Mutational analysis of a nanobody designed against a Maritimibacter curlin

The nanobody covers a largely hydrophobic surface of curlin from Maritimibacter sp., formed by several β-strands and a neighbouring helix and rich in aromatic side chains. All structures and binding outcomes described here are computed, not measured.

Target sequence: MRQRFAKKGWVRAVLVAGALVAAVPATAGGSFGVTVTAQNGAERRAISRFLRAYSTGTAAAEVIQKGERNAAGIVQSGRDNRAVVSQQGSGHTAAVTQVGRGNRLGVFQFGKGTAVDVTQTGRQGATLVFLGGW

Starting binder sequence: DVQLVESGGGLVQPGGSLRLSCAASESISDPGPSAWYRQGPGEQRELVAVILILGVKAYADSVKGRFTISRDNAKNMVYLLMSNLRPEDTAVYYCNRGGEPPWGQGTQVTVSS

Co-folded model of the target and the binder:
């Protein structure tokens, strides 16, 4: 399931939830996370190019879900922020909050059962978050 | 579905080196991780190394400085170069994307004198 929302004004809340079913707890496995934050303009441009190549649209917020029981929410306050949440696999949850101007955020979840709550504040920031679970 | 096949395992002495290969059945264009995991005797599967589409790499503390993950997108291959191997590196090594089943057969690495 893919959902996109265009933003024009001040504050928007984007809530995307798949059909939630009481999950059977996983009995084994682990997880990993990698966060990449731009430290300069060149790195910001690289992250922006990556998000544009991944995203197919011009929406300020995009949620891409493949699999079951994935849920995402995006709240953006300010101008020219862009967020992509990609959830592949099952049982992922993401809460994303962007406050400020010109920020870029990508959250990519894979495997099973990852959860993240990301708040990005400031101006012209760029961050990618990758999470994998098993 | 992309299929991943591990190879390159073997018996090596402590301090030795080995390169593991992970062949993908098709080009991987999404930003998902390509990763190596291992499972030792009586242990749970653990992450060893991960590489992302931007070339960002991360390693388990136990292998940092000794193992190197790399990717050749033209050949649809992911590699794990293991150096200065120790007996505790003995395990079946698996490659996978984000930890989703199914897992491959794995490749056995045994470090013993």
């Amino acid at each position: 399931m893919r959902q996109r929302f265009a933003k024009k004004g001040w504050v928007r809340a984007v809530l995307v939830a798949g059909a939630l079913v009481a999950a059977v707890p996983a009995t084994a496995g682990g997880s990993f996370g990698v966060t990449v934050t731009a430290q300069n303009g060149a790195e910001r441009r690289a992250i922006s190019r990556f998000l544009r190549a991944y995203s197919t649209g011009t929406a300020a917020a995009e949620v891409i879900q493949k699999g079951e029981r994935n849920a995402a929410g995006i709240v953006q306050s300010g101008r020219d922020n862009r967020a992509v949440v990609s959830q592949q696999g099952s049982g992922h949850t993401a809460a994303v909050t962007q406050v400020g101007r010109g920020n870029r955020l990508g959250v990519f979840q894979f495997g099973k059962g990852t959860a993240v709550d990301v708040t990005q504040t400031g101006r012209q920031g760029a961050t990618l978050v990758f999470l994998g679970g098993w | 579905d992309v299929q991943l096949v591990e190879s390159g395992g073997g018996l090596v002495q402590p301090g030795g080196s080995l390169r593991l290969s992970c062949a993908a059945s098709e080009s991987i264009s999404d930003p998902g991780p390509s990763a190596w995991y291992r499972q030792g005797p009586g242990e749970q599967r653990e992450l060893v190394a991960v590489i992302l589409i931007l070339g960002v790499k991360a390693y388990a503390d136990s292998v940092k400085g000794r193992f190197t993950i790399s990717r050749d997108n033209a050949k649809n291959m992911v590699y794990l170069l293991m150096s200065n191997l120790r007996p505790e590196d003995t395990a079946v090594y698996y490659c996978n994307r984000g930890g989703e089943p199914p897992w491959g057969q794995g490749t056995q690495v045994t470090v013993s004198s």

Residues are numbered sequentially along each chain, not by an antibody scheme. Each design is made from the template, meaning the best design so far, which is initially the starting binder.

Gly32Ser alters a CDR1 residue that only grazes target Phe110. For binding to the target, the mutation is predicted to be inconsequential. Serine makes the same marginal contact, while binder Ile53 gains target Leu128 and binder Gly98 loses its backbone hydrogen bond to target Gly133. The template is unchanged.

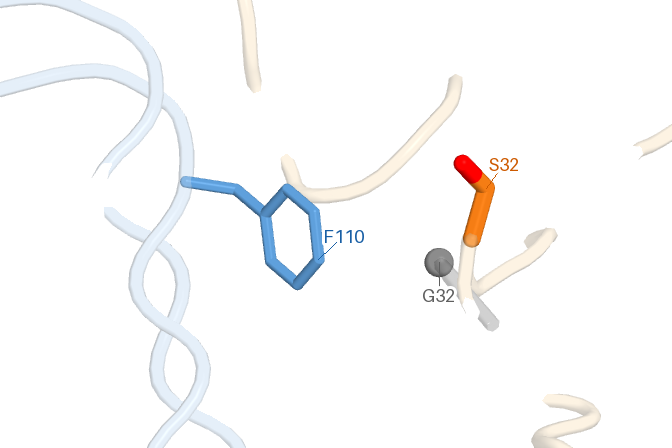
Gly32Ser beside target Phe110, with the old side chain in gray, the new one in orange and target residues in blue. In every panel, a dashed line is a polar contact in that particular model; the text follows the consensus of the predictions, so the two can differ.

Leu52Gln/Ala58Ser changes CDR2, where Leu52 rests against target Val34 and Phe130 and Ala58 brushes Val34. Carrying both mutations, the binder forms a weaker predicted interaction than the template does. No reliable pose emerges. Placing a polar amide against hydrophobic residues is a plausible cost, but either mutation could contribute.

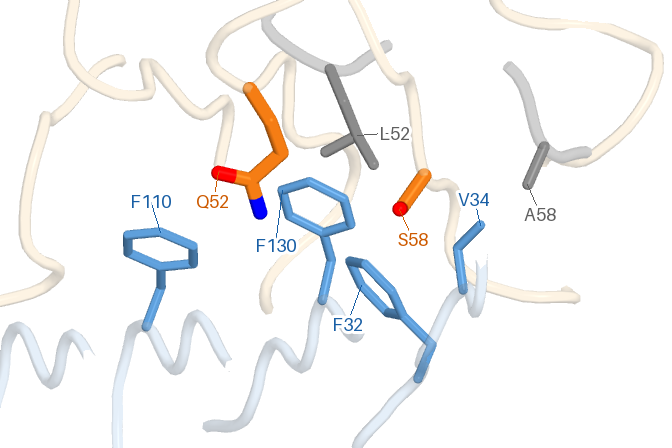
Leu52Gln/Ala58Ser with target Phe32, Val34, Phe110 and Phe130.

Leu52Asn replaces only the leucine that contacts target Val34 and Phe130. This variant is predicted to bind far less strongly, and it cannot be placed on the target with confidence. The likely reason is that these nonpolar side chains offer an amide no hydrogen bonds to replace those it makes with water.

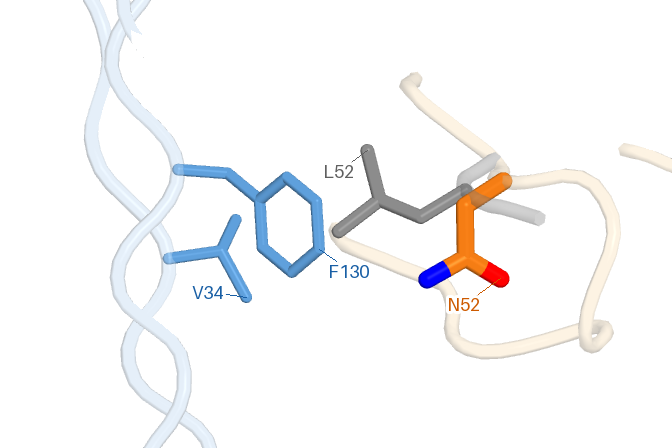
Leu52Asn, laid onto the template's pose, with target Val34 and Phe130.

Leu52Tyr puts an aromatic ring at the same contact with target Val34 and Phe130. The mutation is predicted to harm binding, and the pose is again uncertain. Tyrosine retains much nonpolar surface, so its bulk or its hydroxyl may be the obstacle.

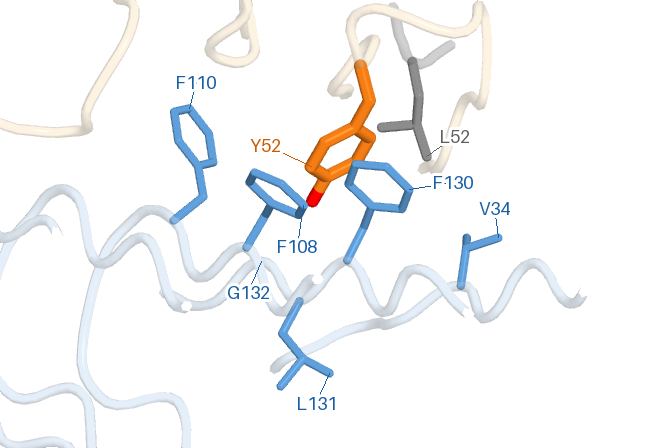
Leu52Tyr among target Val34, Phe108, Phe110 and Phe130.

Ala58Gly removes the methyl group that lightly touches target Val34. With it gone, the modelled interaction is weaker than the template's, and no dependable pose is found. So slight a contact hardly explains the loss, although glycine may loosen the binder's strand.

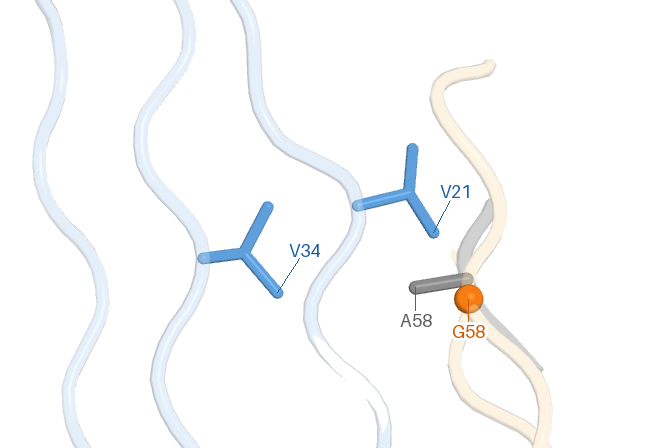
Ala58Gly with target Val21 and Val34.

Ala58Asn places a larger, polar group at that light contact with target Val34. The variant is expected to bind less strongly, and its placement is unresolved. Since both shrinking and enlarging the residue are unfavorable, alanine may balance compactness with backbone stability.

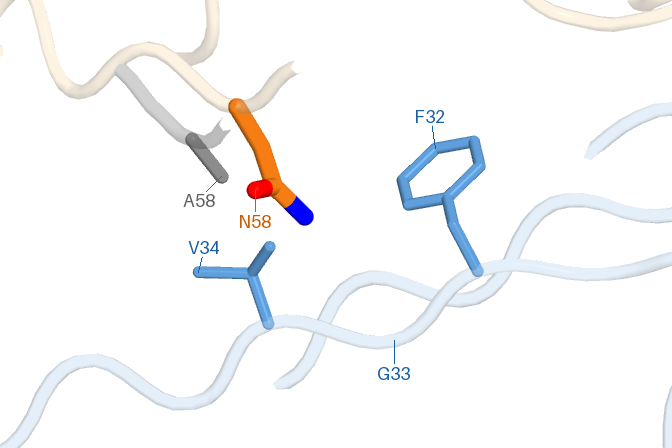
Ala58Asn near target Phe32, Gly33 and Val34.

Ile53Pro changes a CDR2 residue that lies against Phe50 of the target helix. For predicted binding, it is highly beneficial, and this design becomes the template. Proline keeps Phe50 and also reaches target Phe130, while binder Arg45 gains a backbone hydrogen bond to target Trp134. The ring may hold the loop in a shape that meets helix and strand together.

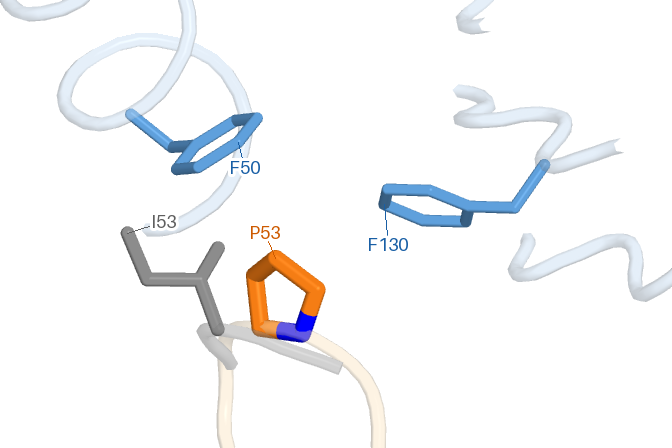
Ile53Pro with target Phe50 and Phe130.

Pro31Thr/Pro53Ala replaces two prolines: Pro31 in CDR1 contacts target Phe50 and Tyr54, and Pro53 contacts target Phe50 and Phe130. The resulting binder is computed to interact more weakly than the template. Both new residues keep those partners, but the pose shifts and binder Gly98 loses its bond to target Gly133. Added flexibility at either site could be responsible.

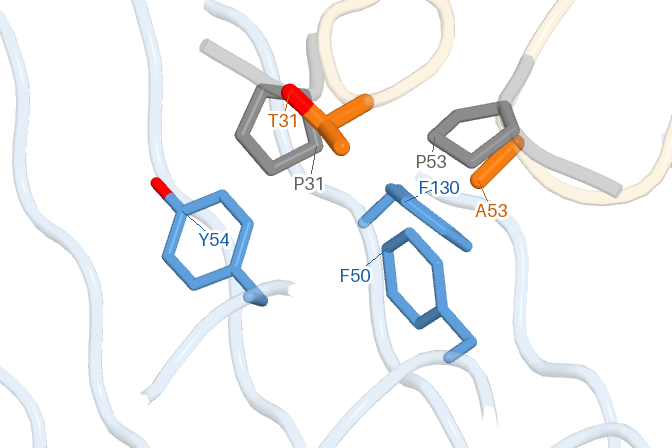
Pro31Thr/Pro53Ala, with the old binder laid onto the new pose, beside target Phe50, Tyr54 and Phe130.

Pro31Tyr/Pro101Asp replaces the proline on target Phe50 and Tyr54 along with a CDR3 proline that leans on target Lys112. This variant is predicted to bind more strongly, and both mutations enter the template. Tyr31 keeps the aromatic partners and adds target Ala53, and Asp101 forms a salt bridge with Lys112. Broader coverage of the helix and charge pairing may both help, but their shares cannot be separated.

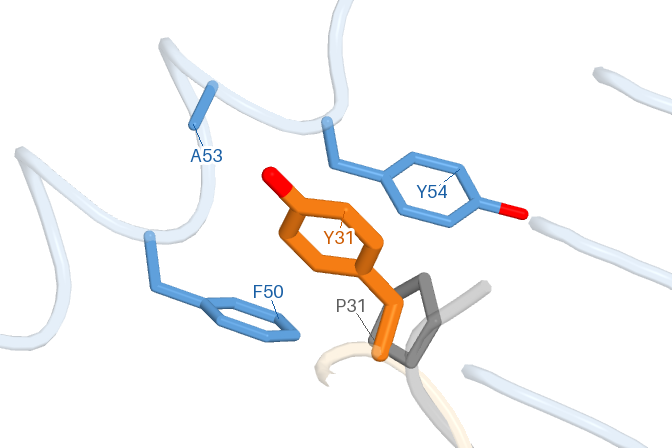
Pro31Tyr with target Phe50, Ala53 and Tyr54.

Gly32Ser is now made in this template, where glycine still skims target Phe110. Its predicted effect on binding is negligible, and it is not retained. Serine stays at the fringe of Phe110, and binder Leu54 picks up target Phe50. The position appears to tolerate a small side chain without profiting from it.

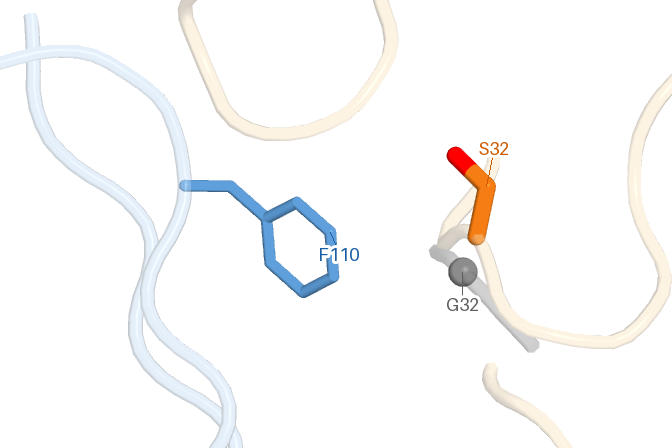
Gly32Ser next to target Phe110.

Gly98Asn alters the CDR3 residue whose backbone hydrogen-bonds to that of target Gly133. Carrying it, the binder has a far weaker predicted interaction than the template. The backbone of Asn98 pairs with target Gly111 instead. Because the first Gly32Ser design loses the Gly133 bond without evident cost, glycine's small size or conformational freedom probably matters beyond that bond.

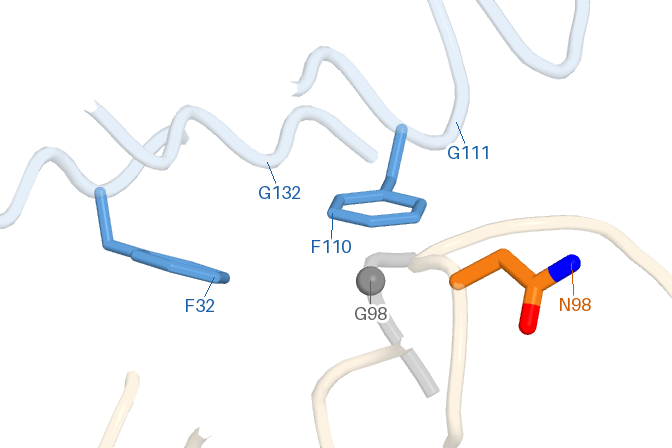
Gly98Asn with target Phe32, Phe110, Gly111 and Gly132.

Tyr31Val/Leu54Phe changes two binder residues facing the target helix, where Tyr31 covers Phe50, Ala53 and Tyr54, and Leu54 touches Ile47. The variant is expected to bind less strongly. Val31 loses target Ala53, whereas Phe54 spreads over target Ala46, Ile47, Phe50 and Leu128. The wider contact may fail to offset the missing tyrosine, or may itself crowd the helix.

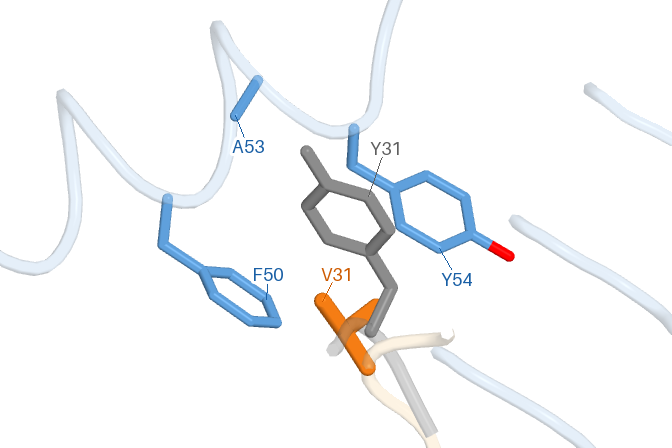
Tyr31Val with target Phe50, Ala53 and Tyr54.

Leu54Tyr/Gly99Ile replaces the leucine on target Ile47 and a CDR3 glycine in glancing contact with target Gly111, Gly133 and Trp134. The pair is predicted to be very harmful to binding. The new tyrosine covers target Ala46, Ile47, Phe50 and Leu128, binder Ile99 and Pro53 meet target Phe110, and binder Leu52 reaches target Phe32. However, the binder loses the hydrogen bonds from Arg45 and Gly98 and the salt bridge from Asp101. Bulk at either position may displace these polar contacts.

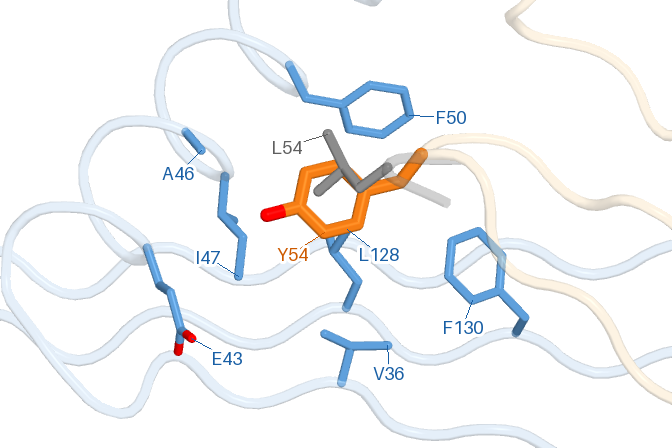
Leu54Tyr among target Ala46, Ile47, Phe50 and Leu128.

Gly99Asp changes only that glycine at the edge of target Gly111, Gly133 and Trp134. The modelled interaction is weaker than that of the template. Asp99 just grazes Gly111, binder Glu100 now meets target Gly89 and hydrogen-bonds to Ser90, and binder Leu54 trades target Ile47 for Phe50. The links to target Gly133 and Lys112 are again lost, suggesting that a side chain at position 99 rearranges CDR3.

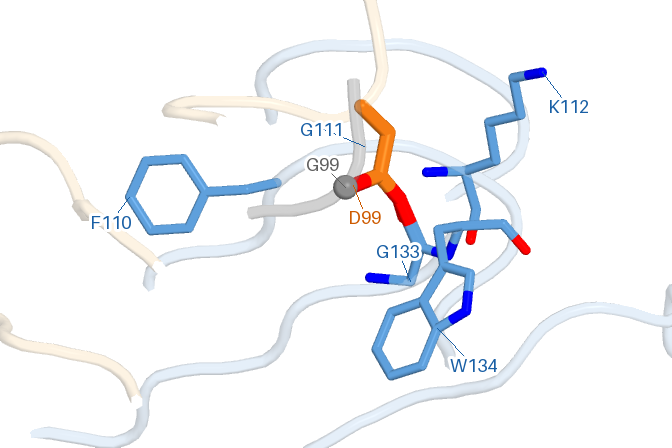
Gly99Asp with target Phe110, Gly111, Lys112, Gly133 and Trp134.

Pro53Phe enlarges the residue that spans target Phe50 and Phe130. This variant is computed to bind less strongly. Phenylalanine keeps both partners and adds target Leu128, but binder Tyr31 loses target Ala53 and binder Leu54 loses target Ile47. This fits the idea that proline's compact rigidity matters more here than hydrophobic area.

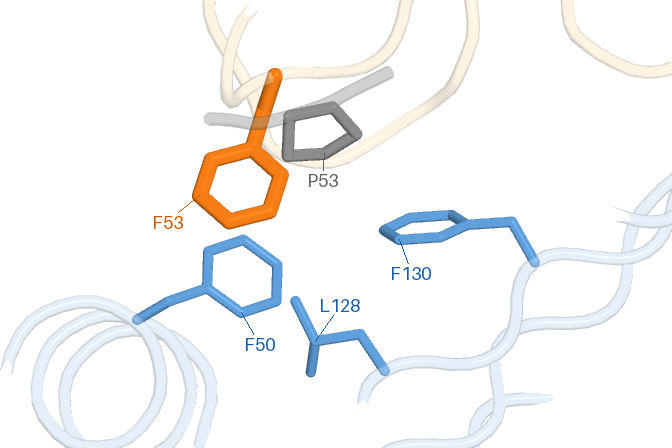
Pro53Phe with target Phe50, Leu128 and Phe130.

Leu52Val shortens the side chain lying on target Val34 and Phe130. The mutation is predicted to benefit binding and joins the template. Valine keeps both contacts. Elsewhere, binder Tyr31 hydrogen-bonds to the backbone of target Ala53, binder Gln44 meets target Ala28, and binder Arg97 hydrogen-bonds to target Gln88. A smaller residue that remains aliphatic may let the binder settle closer.

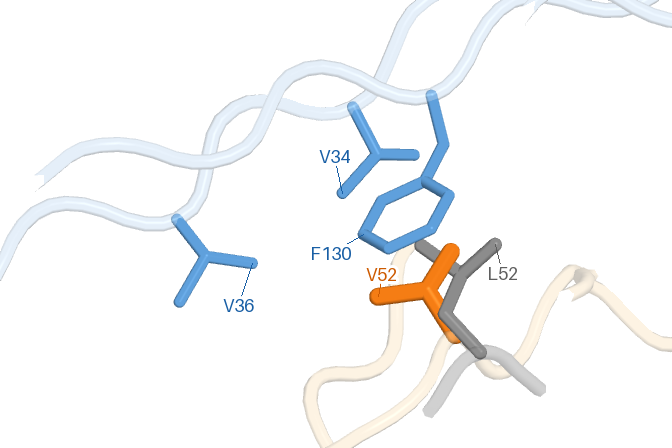
Leu52Val with target Val34, Val36 and Phe130.

The best design overall carries Pro31Tyr/Leu52Val/Ile53Pro/Pro101Asp. It has a confidently modelled interface and is predicted to bind far more strongly than the starting binder.

Final binder sequence: DVQLVESGGGLVQPGGSLRLSCAASESISDYGPSAWYRQGPGEQRELVAVIVPLGVKAYADSVKGRFTISRDNAKNMVYLLMSNLRPEDTAVYYCNRGGEDPWGQGTQVTVSS

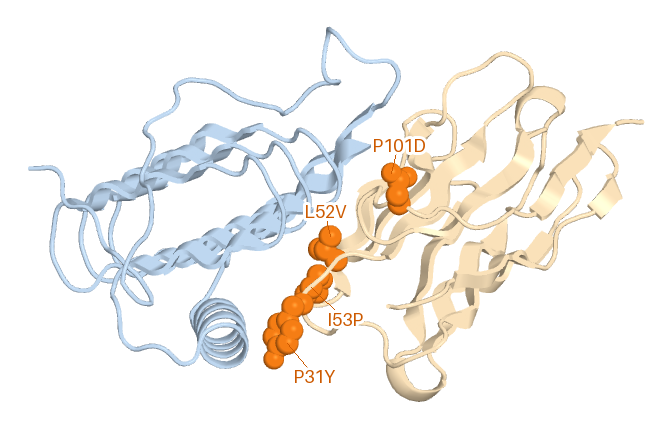
The final complex, with the target in pale blue, the binder in pale orange and the side chains that differ from the start as orange spheres.

Against this target, the predictions favor a compact, nonpolar CDR2, with valine at binder position 52 on target Val34 and Phe130, proline at 53 across target Phe50 and Phe130, and alanine at 58. They also favor, as a pair, tyrosine at 31 along the target helix and aspartate at 101 opposite target Lys112. Glycines at 98 and 99 appear to let CDR3 lie against the target's terminal strand. Hydrophobic contacts not tested by mutation surround these positions: binder Pro33, Leu47 and Val50 on target Phe32, binder Val56 on target Val36, and binder Tyr37 and Trp103 on target Trp134. In the binder, the predictions disfavor amides or tyrosine at 52, replacing the proline at 53, glycine or asparagine at 58, and the side chains tried at 98 and 99. Aromatics at binder position 54 occur only in double mutants with weaker predicted binding, so their extra contacts are no evidence of a better fit.